# A nanobody against a helical protein from Halomonadaceae

Target, a coiled coil domain-containing protein: MNKRDDFIERMKANLEAWNAEIDILAAKAREAGDEARVKYHDDIERLKQRRDETRELLEELQQTSEAAWGTLRQGLEESWERLRKAFADASSHFK

Starting nanobody (VHH): QVQLQESGGGLEQAGDSLRLSCAASGLTSSISVDGWFRQAPGKEREFVAYINGVGDPTYYTNSVKGRFTISRDNAKNTVYLQMNSLKPEDTAVYYCARTDDYPFEPDEEYFDYWGQGTQVTVSS

Co-folded model of the target and the binder:
């Protein structure tokens, strides 16, 4: 079994789960009152930006050669951590 | 807090099957990863399998691939580990674990909630 294929499959599925949760948060933010909606807008947009950056890196990692794999995987890890932190920040408004 | 309770452990013979259950109660999140870990006598606890909160994807340590299947029943908030073709090397205390996050790697340090463990013993 190719550990790289297993890793890519796991990350793709988790990223799709993130997409679903981001859509839910964005909908909640749109339903909030005017003051709350303005406050949450930047957090939601930053969250979407981190999701898009992570998706792009994952696509690059999927297509890369063995020589570049390690560097791109490390970049993906950093992007993943930023996504996790952005989601935690955005979701804290709805607790 | 989330509380986890394992059940289904016991004494089995090599080649037998056993299904473990992990029931979760308390406040839970839609973003989650549930996993199974095991600790054999005199060894460190090791990762076995995990599943995310929507039932995708599954991931297994190499020694159990093809023999163990992790699954989820959302209506019961319960995660299962179906263990087929058991070997004496599978003897361990099995723990279920959960985090309300999607970690980059399935290391035990990323799991916030742990069950008490259930003993699985496989004789040859």
């Amino acid at each position: 079994m190719n550990k790289r294929d297993d890793f890519i499959e796991r990350m793709k599925a988790n990223l799709e789960a993130w997409n679903a949760e981001i859509d839910i948060l964005a909908a909640k933010a749109r339903e909030a009152g005017d003051e709350a909606r303005v406050k949450y807008h930047d957090d939601i947009e930053r969250l979407k930006q981190r999701r898009d950056e992570t998706r792009e890196l994952l696509e690059e990692l999927q297509q890369t050669s063995e020589a570049a794999w390690g560097t791109l995987r490390q970049g993906l890890e950093e992007s993943w951590e930023r996504l996790r932190k952005a989601f935690a920040d955005a979701s804290s408004h709805f607790k | 807090q989330v509380q986890l309770q394992e059940s289904g452990g016991g004494l089995e013979q090599a080649g037998d099957s056993l299904r473990l259950s992990c029931a979760a109660s308390g406040l839970t999140s839609s973003i989650s990863v549930d996993g199974w870990f095991r600790q054999a006598p005199g060894k460190e606890r090791e990762f076995v399998a995990y599943i995310n909160g929507v039932g995708d994807p599954t991931y297994y340590t190499n020694s159990v691939k093809g023999r163990f299947t992790i699954s989820r029943d959302n209506a019961k908030n319960t995660v299962y580990l179906q263990m087929n073709s058991l070997k004496p090397e599978d003897t361990a205390v099995y723990y279920c674990a959960r985090t309300d996050d999607y970690p980059f790697e399935p290391d035990e340090e990323y799991f916030d909630y742990w069950g008490q463990g259930t003993q699985v013993t496989v004789s040859s």

The site lies on the target's helices, with one side running from D6 to E21 and the other from R73 to F87. It mixes hydrophobic residues, including F7, M11, W18, L76 and W80, with polar and charged ones such as R10, N14, E77 and R84. The binder's CDR3 reaches both sides, CDR2 lies along target R10, A13 and N14, and CDR1 meets target E21 and F87.

Residues are numbered sequentially along each chain, without an antibody numbering scheme. All complexes here are modelled, and all binding outcomes are predictions drawn from them. Each variant is built on the best design so far, called the baseline.

## CDR2 and the surface from R10 to N14

The predicted effect of P57N on binding, judged against the starting design, is an improvement. The CDR2 proline only rests against target A13. Asparagine keeps that contact and adds hydrogen bonds to the A13 backbone and to target N14. Its amide can donate hydrogen bonds, which proline cannot, and this probably accounts for the gain. P57N enters the baseline.

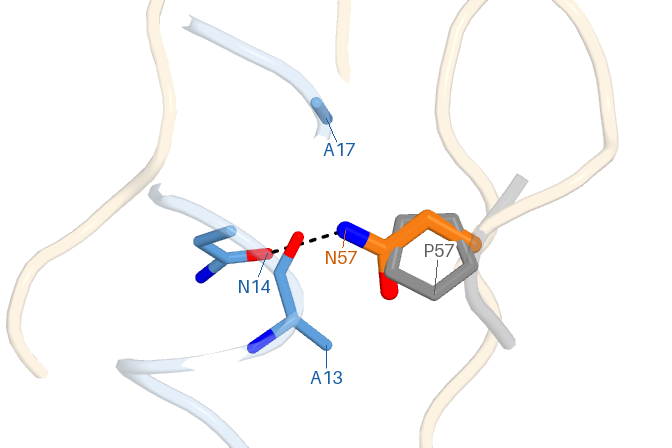
P57N beside target A13, N14 and A17, with the old binder laid onto the new pose, the old side chain gray, the new one orange and target residues blue. The close-ups each come from a single predicted structure, whose polar contacts are dashed; the text counts only contacts that most of the models share.

Relative to this baseline, P106S sharply lowers predicted affinity. Binder P106, in CDR3, lies against target R10, whose long side chain offers a nonpolar stem as well as a charge. With serine, the binder cannot be placed reliably, so there are no new contacts to inspect. A small polar residue may cover that stem poorly or leave the loop too flexible. Proline stays.

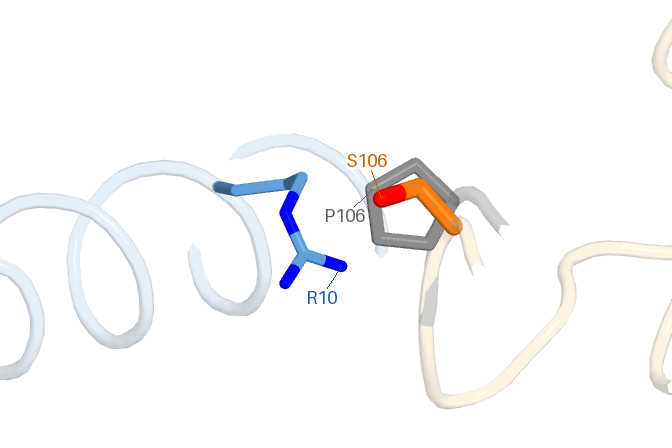
P106S and target R10.

By the model's reckoning, Y50L+P106G is a far weaker binder than the baseline. Both original residues pack against target R10, and binder Y50 also hydrogen-bonds to target N14 in the baseline. The variant has no dependable binding geometry. Leucine lacks the tyrosine hydroxyl and glycine has no side chain to pack, so either could contribute. Neither is kept.

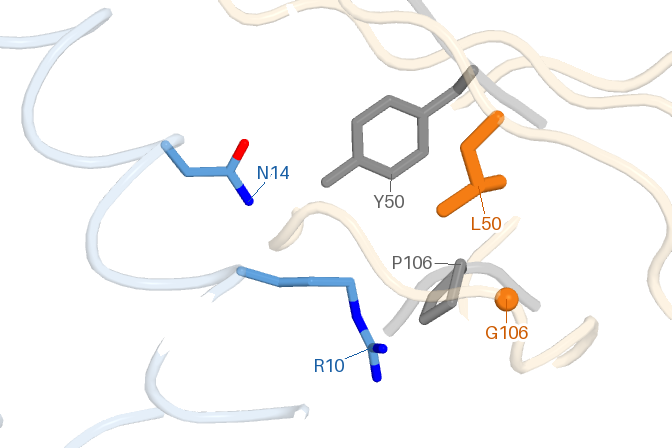
Y50L+P106G with target R10 and N14.

## CDR3, CDR1 and the hydrophobic surface

The binder bearing D101W+F104E is expected to stick far less well than the baseline. Binder D101 forms a salt bridge with target R84, while F104 nestles among target F7, M11, R73, L76, E77 and W80, its backbone hydrogen-bonded to R10. The pair removes the charge facing R84 and puts a carboxylate in largely nonpolar surroundings. Both are plausible costs, but no credible complex emerges to distinguish them, and the pair is dropped.

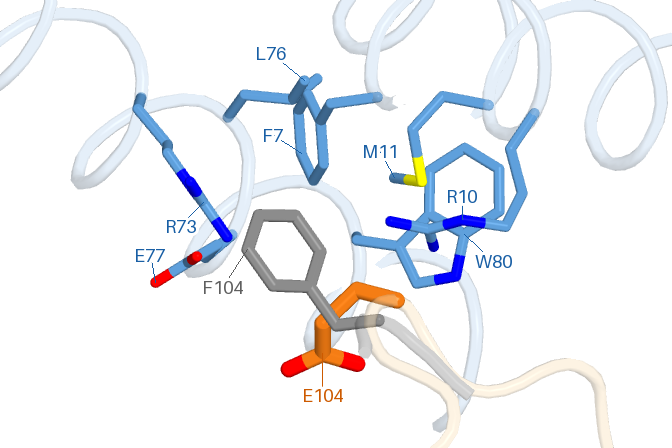
F104E among target F7, R10, M11, R73, L76, E77 and W80.

The computed effect of S30G+Y102D is a large reduction in binding. In the baseline, S30 of CDR1 only grazes target E21, whereas Y102 of CDR3 lies against target N14, A17 and W18 and makes a backbone hydrogen bond to W80. Losing the broad ring seems the likelier cause, although the variant's placement is uncertain and glycine could also loosen CDR1. The baseline stands.

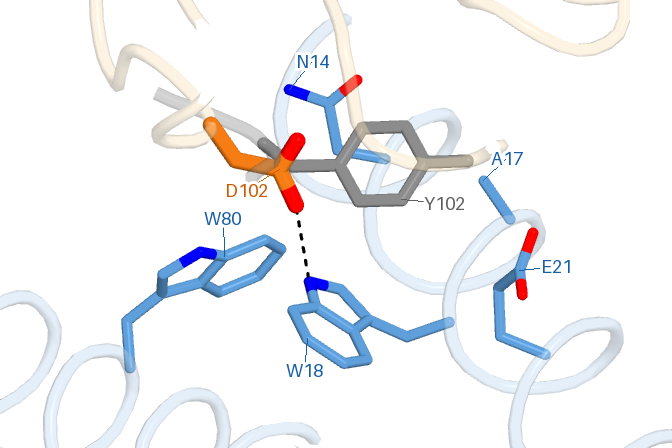
Y102D with target N14, A17, W18, E21 and W80.

Against the same baseline, I31V+F104T greatly lowers modelled affinity. Binder I31 touches target W18, E21 and F87, and valine shortens it by a carbon. Threonine replaces the F104 ring with a small, partly polar group. No clear pose results, and the pair is set aside. Reduced packing at either position is a reasonable explanation.

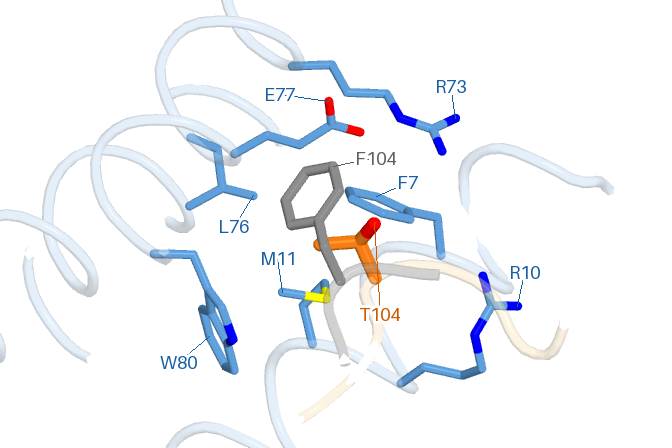
F104T amid target F7, M11, L76, W80 and their neighbours.

The model rates I31F+P103L a much weaker binder than the baseline. Phenylalanine adds bulk where I31 already meets target W18 and F87. Binder P103 makes a backbone hydrogen bond to target R10, and its ring may hold the flanking Y102 and F104 in position. Crowding and a change in loop shape are both possible, but without a trustworthy complex they remain conjecture. Neither substitution is retained.

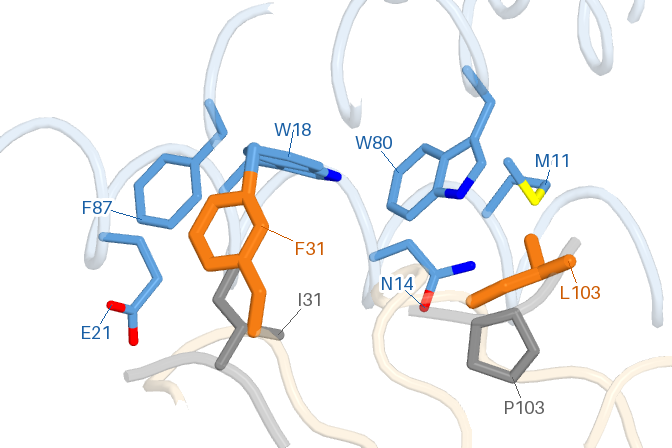
I31F+P103L with target M11, N14, W18, E21, W80 and F87.

With F104I alone, the binder is predicted to hold the target far less well than the baseline does. Isoleucine is hydrophobic, yet the model finds no settled arrangement for it. This suggests that nonpolar character is insufficient: a shorter, branched side chain probably cannot span target F7, M11, L76 and W80 as the flat phenyl ring does. Phenylalanine stays.

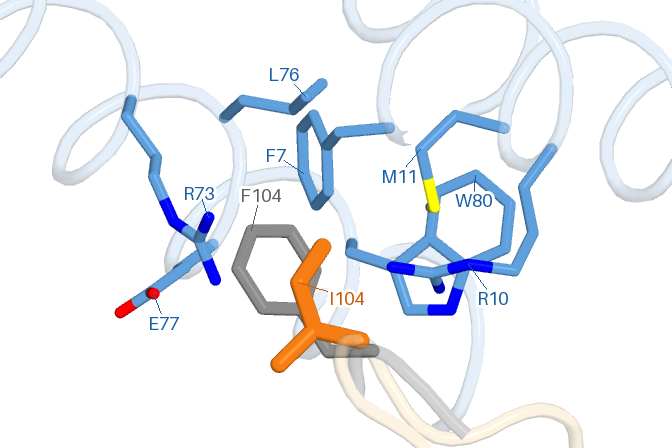
F104I among target F7, R10, M11, R73, L76, E77 and W80.

Judged against the baseline, Y50L+Y102E brings a large reduction in predicted binding. It removes the binder's aromatic rings from target R10 and from the patch formed by N14, A17 and W18. Flexible, charged glutamate seems a poor match for that patch, but the new contacts are unresolved and Y50L may share the blame. Both tyrosines remain.

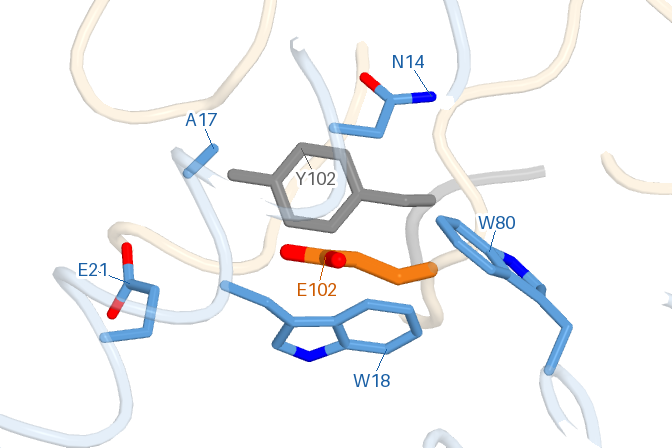
Y102E, with the variant laid onto the earlier design's pose, near target N14, A17, W18, E21 and W80.

On its own, F104E takes computed affinity far below the baseline. The ring's packing gives way to no well-defined complex. Burying a carboxylate near target M11 and L76 would mean stripping away its water, and target E77 might repel it. The substitution is discarded, and it shows that the earlier D101W+F104E result says little about tryptophan at 101.

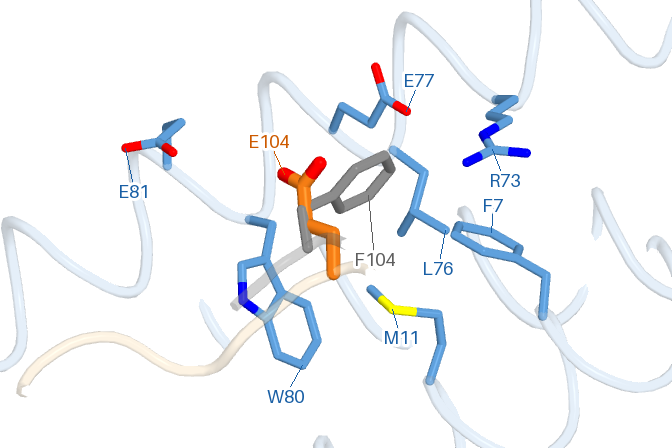
F104E with target F7, M11, R73, L76, E77, W80 and E81.

## CDR3 and the target's charged residues

By the model's reckoning, D101H+P106V is a stronger binder than the baseline. Histidine gives up the salt bridge to target R84 but still packs against it, and valine takes over proline's contact with target R10. These contacts do not explain the gain. An imidazole can stack on arginine, and valine offers compact nonpolar surface that serine and glycine lack, but neither substitution can be credited separately. Both join the baseline.

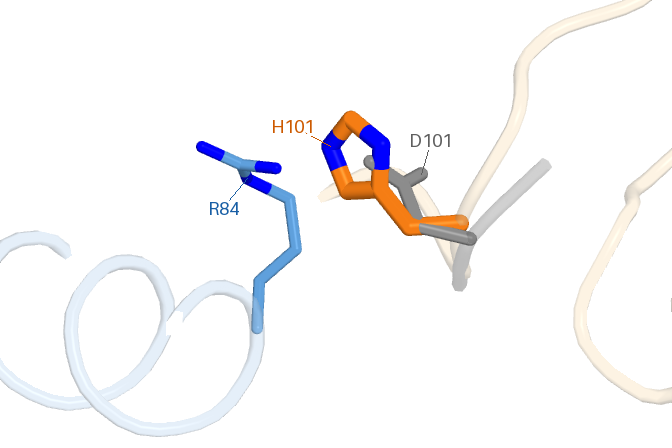
D101H and target R84.

The binder bearing F104R is expected to stick much less well than this new baseline. Arginine could in principle pair with target E77, but no convincing pose appears. As with glutamate, a charged group probably cannot replace the ring's contacts with target F7, M11, L76 and W80, and target R73 may repel it. F104 is retained.

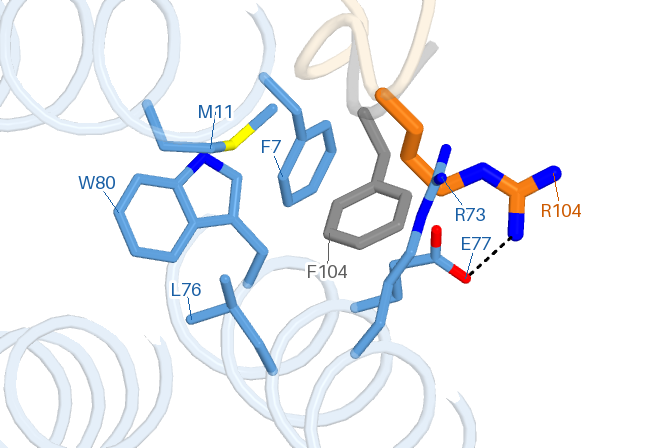
F104R among target F7, M11, R73, L76, E77 and W80.

## The loops around N14 and E77

The modelled effect of N52H+Y110S is an improvement over the baseline. By this stage binder N52 has no consistent partner, whereas histidine both packs against target N14 and hydrogen-bonds to it. Serine at 110, in CDR3, gives up the tyrosine's hydrogen bond to target E77.

Elsewhere, binder P103 gains a backbone hydrogen bond to N14 as N57 loses its own bond to that residue. Binder E105 loses its salt bridge to target R10 and sits near the like charge of E77. Closer engagement of N14 may outweigh these costs, though the substitutions are not tested apart. Both are carried forward.

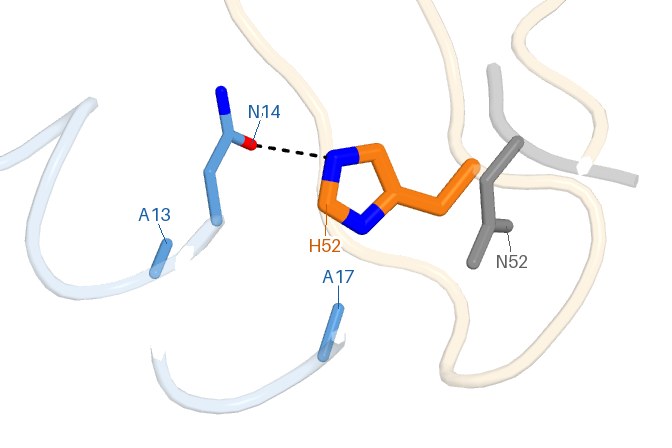
N52H beside target A13, N14 and A17.

Compared with the updated baseline, I31V+Y102D steeply lowers predicted affinity. Aspartate forms a salt bridge with target R84 and contacts W80, but abandons the tyrosine's packing on N14, A17 and W18. Valine keeps target W18 and F87 while trading E21 for R84.

The whole binder shifts: H52 leaves target N14 for W18, V54 meets target W18 and E21, and framework K65 loses its salt bridge to target D6. The new contacts apparently fail to repay those lost, and the variant is dropped.

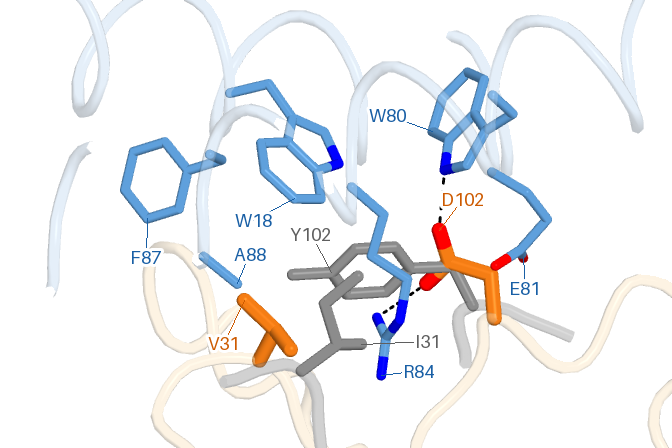
I31V+Y102D, with the old binder laid onto the new pose, near target W18, W80, E81, R84, F87 and A88.

The model makes H52R+E105D a far weaker binder than the baseline, with no reliable placement on the target. Arginine may be too long to reproduce the histidine's fit against target N14. Aspartate keeps the charge of binder E105 but may fall short of its salt-bridge partner, target R73. The two effects cannot be separated, and the baseline is unchanged.

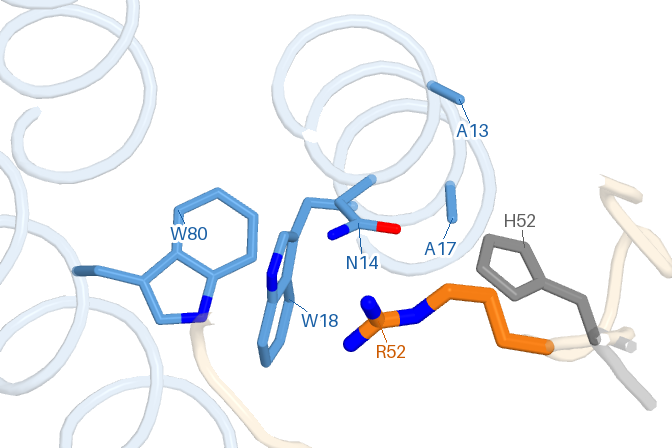
H52R with target A13, N14, A17, W18 and W80.

The binder bearing F104W+V106L is predicted to stick far less well than the baseline. Tryptophan still packs against target F7, M11, E77 and W80, but no longer against L76 or R73, although it gains a backbone hydrogen bond to R73. Leucine stays on target R10.

The pose shifts, separating binder H52 from target N14 and I31 from target E21. In exchange, binder V54 reaches W18 and E21, and N57 regains its bond to N14. Extra bulk at either substituted position may push the loops out of register. The pair is not kept.

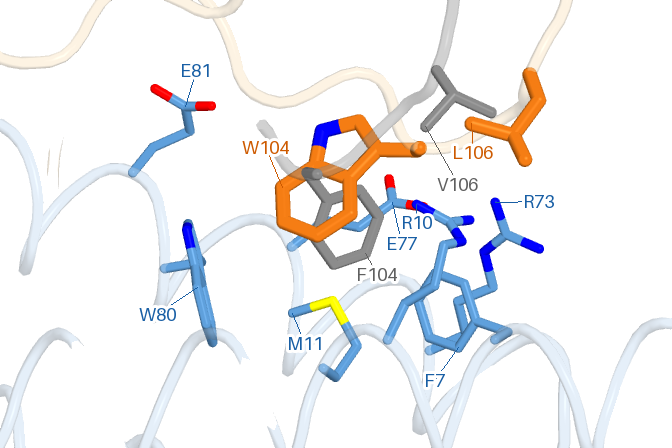
F104W+V106L with target F7, R10, M11, R73, E77, W80 and E81.

## The interface as a whole

The best design carries N52H+P57N+D101H+P106V+Y110S. It is predicted to bind far better than the starting nanobody, and its interface is modelled with confidence.

Its sequence: QVQLQESGGGLEQAGDSLRLSCAASGLTSSISVDGWFRQAPGKEREFVAYIHGVGDNTYYTNSVKGRFTISRDNAKNTVYLQMNSLKPEDTAVYYCARTDHYPFEVDEESFDYWGQGTQVTVSS

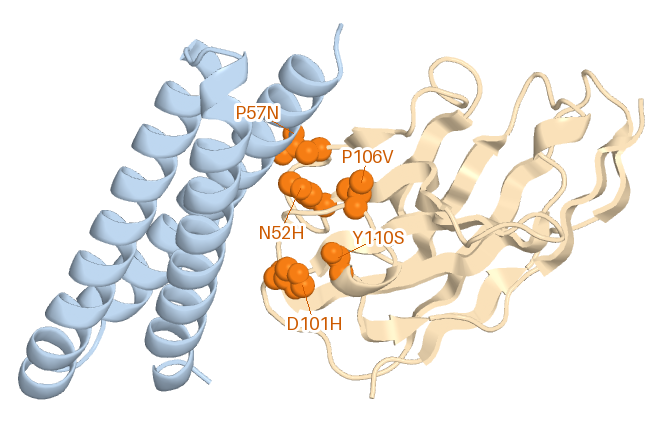
The final complex, with the target pale blue, the binder pale orange and side chains that differ from the start as orange spheres.

The predictions favor an aromatic core in CDR3. The clearest preference is for phenylalanine at 104, against target F7, M11, L76 and W80, where isoleucine, glutamate and arginine each cause a large computed loss on their own. Tyrosine at 102 appears to suit target N14, A17 and W18, although that evidence comes from paired substitutions.

Around this core, the favored design has a compact nonpolar residue at 106 against target R10, histidine at 101 against R84, and hydrogen-bonding rings at 50 and 52 against N14. Asparagine at 57 helps when introduced, though its contacts do not persist. Binder I31 covers target W18 and F87, Y59 and K65 engage target D6, and E105 pairs with target R73.

The predictions argue against charged or smaller side chains at 104 and serine at 106 and, less directly, against acidic residues at 102 or enlarging 104 and 106 together. They favor keeping the aromatic core intact while refining the packing and hydrogen bonds at its rim.